Side-chain substitutions in a minibinder against a DUF6415 family protein

The target was a DUF6415 family natural product biosynthesis protein, possibly a single domain of it: MDTPLGPEVLVGLLAKMHSWQPFDGDALLDDVAAALDDVAPEAEDIGELTARLSRHLVQLVHIAAAVQAERPDECIARLLAWARPLADAELPADRRESVGHVRRIGWAVDGLLERLVETRSLRAAA

The starting binder was a helical minibinder of 92 residues: SKRMMKYMEKEHKKLQKKVDKLIEKERAAGTSDPEFVAWLVKAIDELMAIMTAASAQEDSAAIKKLFDQFQELNDKIEDAIEAEIEKLEAMQ

Structure prediction before any mutation:
Amino acid sequence: MDTPLGPEVLVGLLAKMHSWQPFDGDALLDDVAAALDDVAPEAEDIGELTARLSRHLVQLVHIAAAVQAERPDECIARLLAWARPLADAELPADRRESVGHVRRIGWAVDGLLERLVETRSLRAAA
Amino acid sequence: SKRMMKYMEKEHKKLQKKVDKLIEKERAAGTSDPEFVAWLVKAIDELMAIMTAASAQEDSAAIKKLFDQFQELNDKIEDAIEAEIEKLEAMQ
């Protein structure tokens, strides 16, 4: 069954809420490296990697949007325009398209992270 | 800033208890509104992204904006869960 019943969906949501962690720059960089490696991610890993990178991207979009409201930056504005559609996109069913998709998300995450660090809008990683 | 993060984490735990109560009520009533559940999952995913973004910020103005967004969305989610619980209880 691909669509769980409502209570089971909410149990999954509750588990996700329980496991929430603050921003983890090391995990983000590891996932970017996996997505952008010359060797494509394994087929069994692509789905989970894409899900993690999409969450990273949503996090960075929120950070960048908040920063833009207070200190506008043209580079971040362009990155946001590119990143927002990717954050909403669904994973393609085709494996080759899936690799392209995860790599585009990886580039978006990498670009937003780099610019936010350059503008001192994120903590330098430990 | 530290106070804002503590507040959000405390509210997050409160919201977990409300979701747990909602699960109990859905099971007891034998019914679930799929549109509401889908909205709630999406809304809480957004709320967690705001919390994570706030945890990554150095700029106090940006933290304050994220905190205000958290409060607005969190209040909306809490009200929506309470209304859904009341609806389910009326079926019993």

The site included a largely hydrophobic target helix carrying L10, L13, L14 and M17, the following loop with W20 and F23, a helical stretch from Q59 to E70, and a loop around R123. Binder helices 1 and 2 lay against the hydrophobic helix and target W20, while the end of helix 2, the next loop and helix 3 met the rest. All structures and outcomes described here came from computation, and none from experiment.

Each trial made one or two substitutions in the parent sequence, meaning the best binder so far, and was compared with it. Below, residues belong to the binder unless marked as the target's.

In trial 1, E26W/E46S scored about level with the parent sequence. E26 had only grazed the target, whereas tryptophan rested against target P7 and L10. Serine at 46 gave up the contact with target H62. A gain and a loss may have cancelled, or neither may have mattered much.

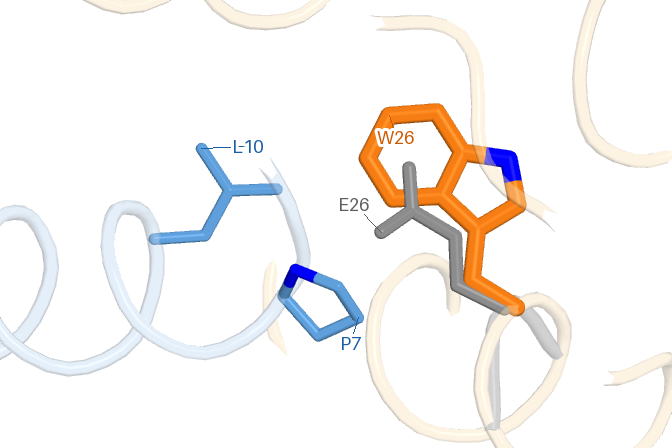
E26W beside target P7 and L10, with the old binder overlaid on the new pose, the old side chain in gray, the new one in orange and target residues in blue. Each close-up shows one of several predicted models, with close polar atoms joined by dashes; the description keeps to bonds found in a majority of the models.

Trial 2, I50S/E58F, left predicted binding essentially unchanged. Serine removed a marginal contact between helix 2 and target H62, and phenylalanine in the loop lay against target R123, as glutamate had. That contact apparently did not require a negative charge.

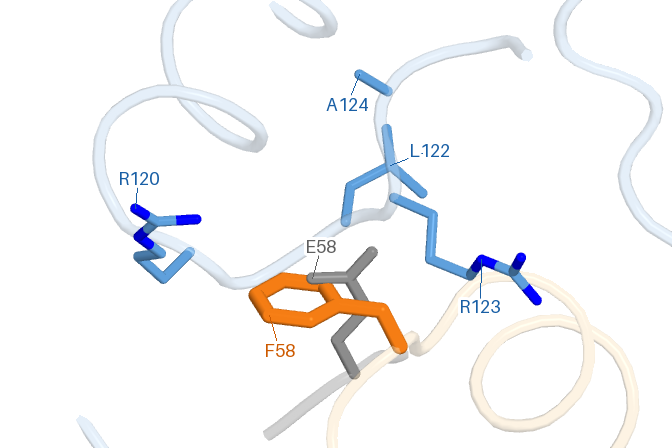
E58F with target R120, L122, R123 and A124.

H12K/I44M, in trial 3, was predicted to bind about as well as the parent sequence. Lysine kept histidine's hydrogen bond to the backbone of target M17, while its packing moved to target W20. Methionine at 44 covered target L13 and M17, just as isoleucine had.

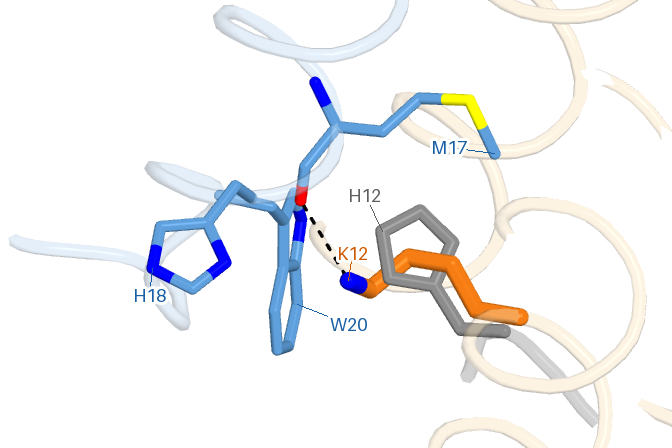
H12K with target M17, H18 and W20.

Trial 4 introduced H12F/E58A and scored much the same as the parent sequence. Phenylalanine stayed against target M17 but could not hydrogen-bond to its backbone, and alanine still touched target R123. The bond from position 12 thus seemed dispensable, although a new one between Q69 and target E70 could have compensated.

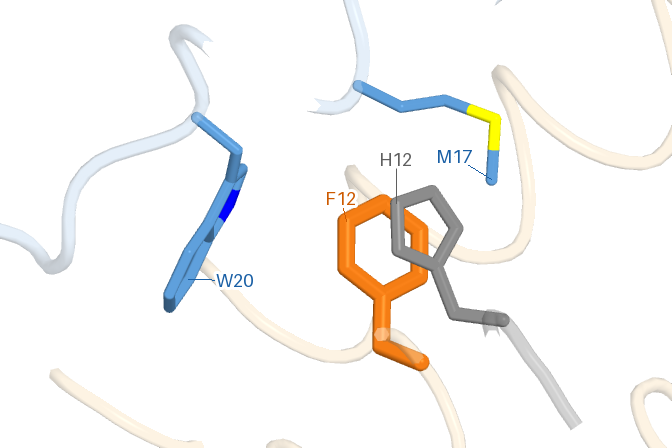
H12F with target M17 and W20.

In trial 5, I44V was predicted neither to stabilize nor to destabilize the complex. Valine is one carbon smaller than isoleucine, yet it still reached target L13 and M17 from helix 2, which suggested some latitude in size there.

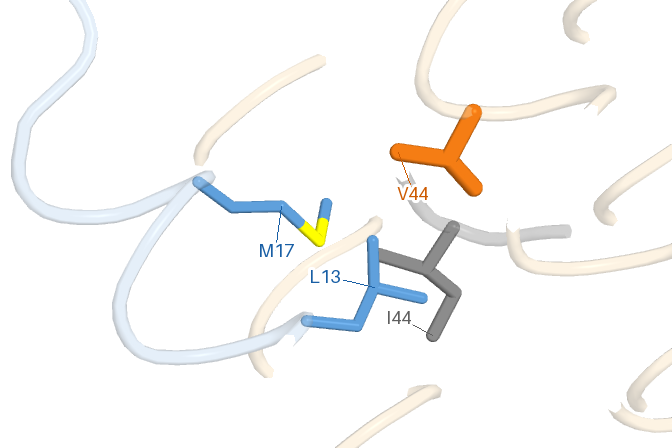
I44V with target L13 and M17.

L22I, in trial 6, scored on a par with the parent sequence. Both isomers lay against target L10, so moving the branch point of this helix 1 side chain preserved the hydrophobic contact.

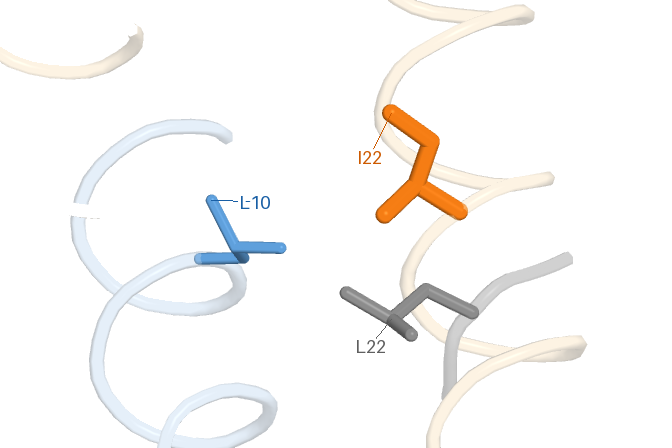
L22I with target L10.

Trial 7, D45F/A49L, made no appreciable difference to predicted binding. Phenylalanine traded a salt bridge with target K16 for packing against target L13 and K16, and leucine made fuller contact with target H62. Nearby, M48 lost its backbone hydrogen bond to target W20, and T52 lost touch with target F23. The added bulk may simply have exchanged one set of interactions for another.

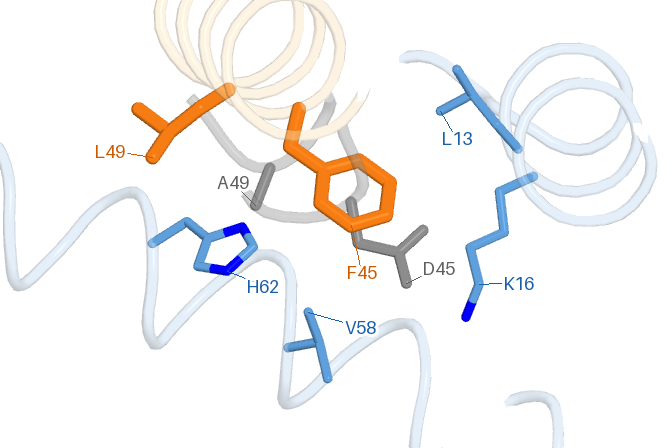
D45F/A49L with target L13, K16, V58 and H62.

In trial 8, M5V scored level with the parent sequence. Methionine, early in helix 1, had only brushed target W20, and valine made no lasting contact, consistent with a peripheral position.

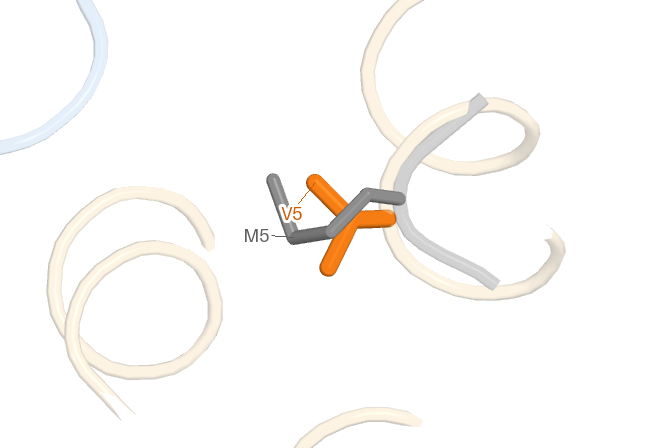
M5V, with the old binder overlaid on the new pose and no target residue near enough to draw.

Trial 9 made I44M alone, and predicted binding stayed about the same. The contacts with target L13 and M17 persisted. Isoleucine, valine and methionine had now all served here, suggesting that hydrophobic side chains of several shapes could fit.

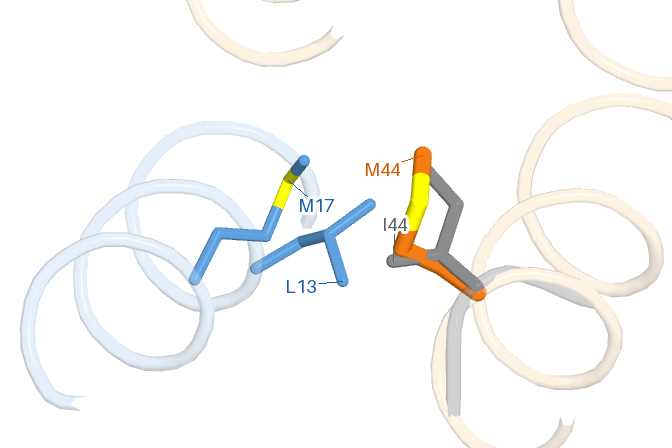
I44M with target L13 and M17, the old binder overlaid on the new pose.

L22S/I23L, in trial 10, scored about even with the parent sequence. The small, polar serine nearly let go of target L10. Leucine at 23 kept target L10 and V11 covered and also reached target P7, possibly making up for its neighbor.

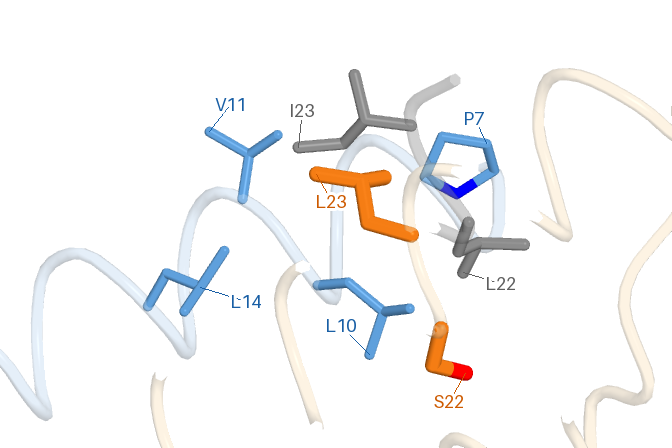
L22S/I23L with target P7, L10, V11 and L14.

In trial 11, S55V/E58W was predicted to bind far worse. S55 had sat against target P22 and hydrogen-bonded to the backbone of target F23, while E58 had rested on target R123. The variant could not be placed reliably, so its contacts were unknown. Valine lacks serine's hydroxyl, and tryptophan may have crowded the loop, but the paired change did not reveal which was responsible.

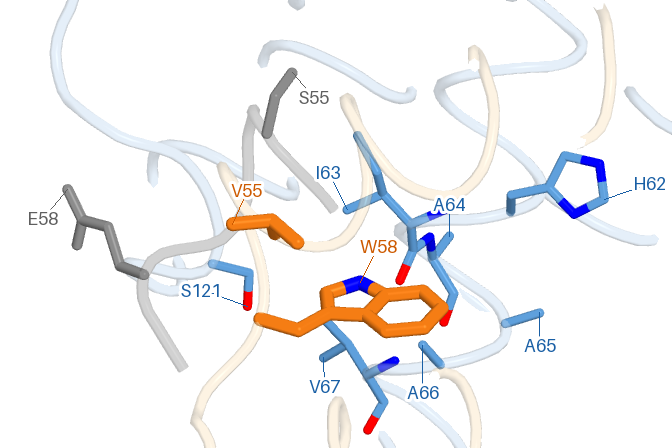
S55V/E58W overlaid on the parent's pose, with target H62 through V67 and S121.

Trial 12, H12M, scored alongside the parent sequence. Methionine retained the packing against target M17 without the hydrogen bond to its backbone. As a single substitution, it gave cleaner evidence that this bond was not essential.

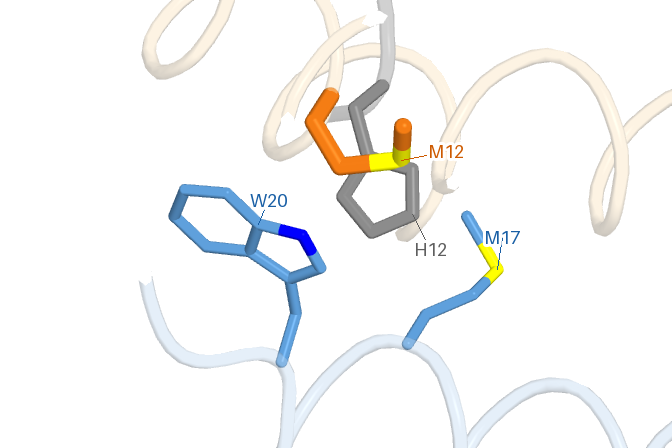
H12M with target M17 and W20.

S32T, in trial 13, had no clear effect on the predicted stability of the complex. In the loop between helices 1 and 2, threonine turned a glancing contact with target G6 into a steadier one, apparently too small a gain to matter.

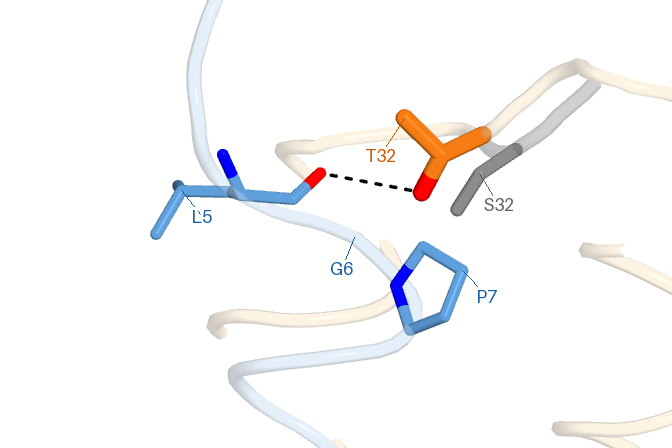
S32T with target L5, G6 and P7.

In trial 14, K65M was predicted to bind much like the parent sequence, which was still the starting design. Lysine had leaned on target A69, while methionine found no regular partner, so that contact probably contributed little.

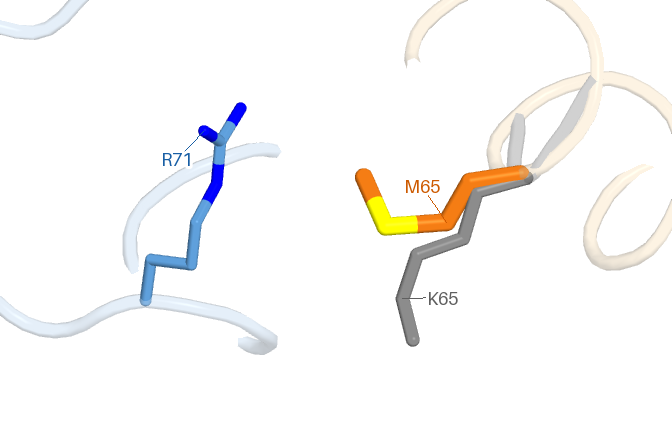
K65M near target R71, with the old binder overlaid on the new pose.

Trial 15, A62M, was predicted to stabilize the complex greatly. Alanine in helix 3 had scarcely reached target A66, whereas methionine lay against target V67 and E70. Its long, flexible side chain plausibly filled a gap, meeting the valine and the nonpolar stem of the glutamate. A56 also gained contact with target I63, T52 lost target F23, and K65 formed a salt bridge with target E70. That bridge had appeared in several neutral trials, so it was unlikely to explain the gain alone. A62M was carried forward into the parent sequence.

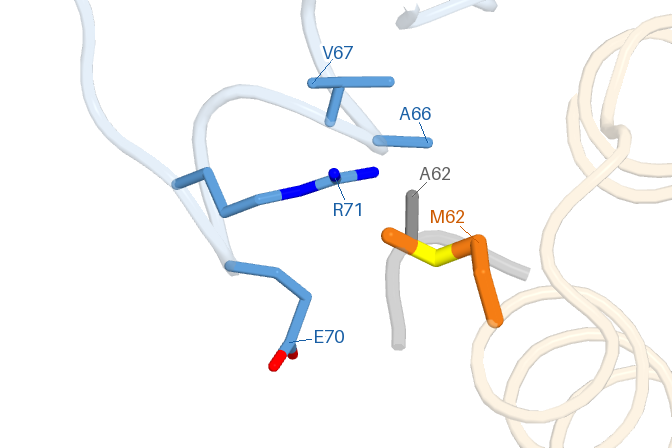
A62M with target A66, V67, E70 and R71.

In trial 16, Y7E/S32V scored about the same as the new parent sequence. Position 7 had no consistent target contact before or after. Valine at 32 settled against target G6, as threonine had, again without evident benefit.

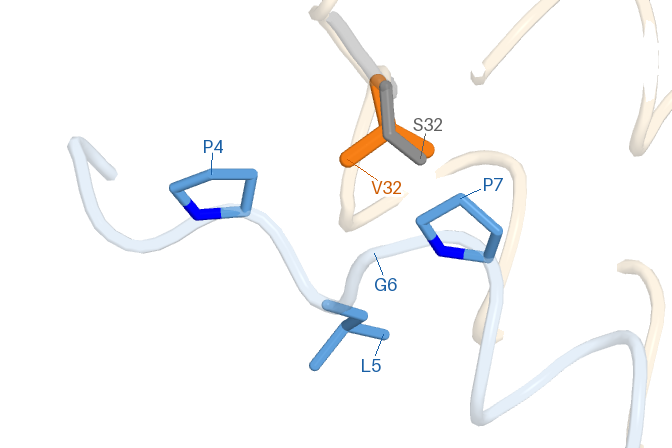
S32V with target P4, L5, G6 and P7.

L40A/E58L, in trial 17, scored far below the parent sequence. L40 had only skimmed target L10 and L13, E58 had lain against target R123, and the variant yielded no trustworthy binding pose. These contacts did not explain so large a loss. Shortening L40 may have weakened the binder's own core, since position 58 had earlier accepted phenylalanine and alanine, but neither substitution was tested alone.

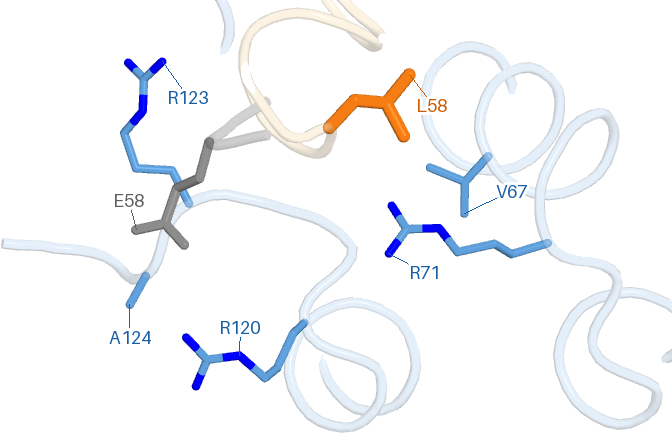
E58L overlaid on the parent's pose, with target V67, R71, R120, R123 and A124.

Trial 18, R27Y, left predicted binding about where it was. Arginine and tyrosine both rested on target P7, suggesting that an aliphatic stem or an aromatic ring could cover this proline equally well.

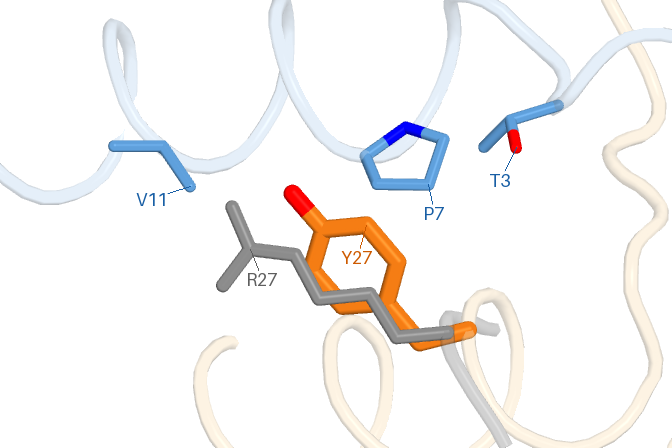
R27Y with target T3, P7 and V11.

In trial 19, L15Y/Q57L was predicted to bind far better than the parent sequence. The direct contacts did not show why: tyrosine touched target M17 less than leucine had, and position 57 kept its backbone hydrogen bond to target R123. Nearby, however, E58 exchanged its packing against target R123 for a backbone-to-backbone hydrogen bond with target S121, while M62 reached target R71 and L66 met target A66. The loop and helix 3 may have seated more favorably, though neither substitution could be credited separately. Both were kept.

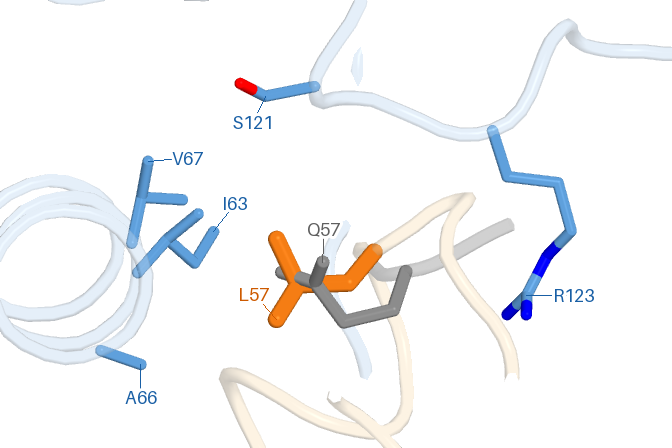
Q57L with target I63, A66, V67, S121 and R123.

The best design overall carried L15Y/Q57L/A62M and scored far above the start, with a confidently modelled interface: SKRMMKYMEKEHKKYQKKVDKLIEKERAAGTSDPEFVAWLVKAIDELMAIMTAASALEDSAMIKKLFDQFQELNDKIEDAIEAEIEKLEAMQ

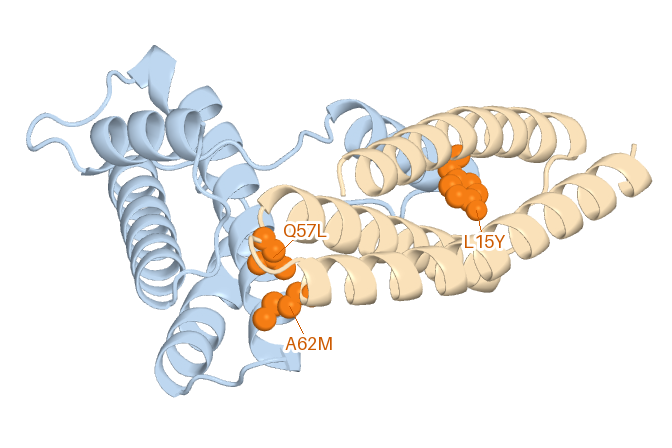
The whole final complex, with the target in pale blue, the binder in pale orange and the side chains of L15Y/Q57L/A62M as orange spheres.

Against this target, the predictions favored a hydrophobic face, formed by V19, L22, I23, V37, V41, I44, M48 and M51, over target L10, L13, L14, M17 and W20. Similar nonpolar side chains were interchangeable at 22 and 44, position 12 accepted varied chemistry, and further packing at 26 or 32 brought no evident gain. Polar contacts accompanied this face, with the small hydroxyl-bearing T52 and S55 bonding to target W20 and the backbone of target F23.

At the other end of the site, the predictions favored a long nonpolar side chain, methionine, at 62 beside target E70 and R71, and the pairing of tyrosine at 15 with leucine at 57. In the best model, the backbone of residues 55 to 58 bonded to target S121 and R123, while acidic D59 and basic K65 paired with target R71 and E70, respectively. The combinations to avoid were S55V/E58W and L40A/E58L, which argued for caution in removing the hydroxyl at 55, shrinking L40, or coupling either change with a large hydrophobic residue at 58.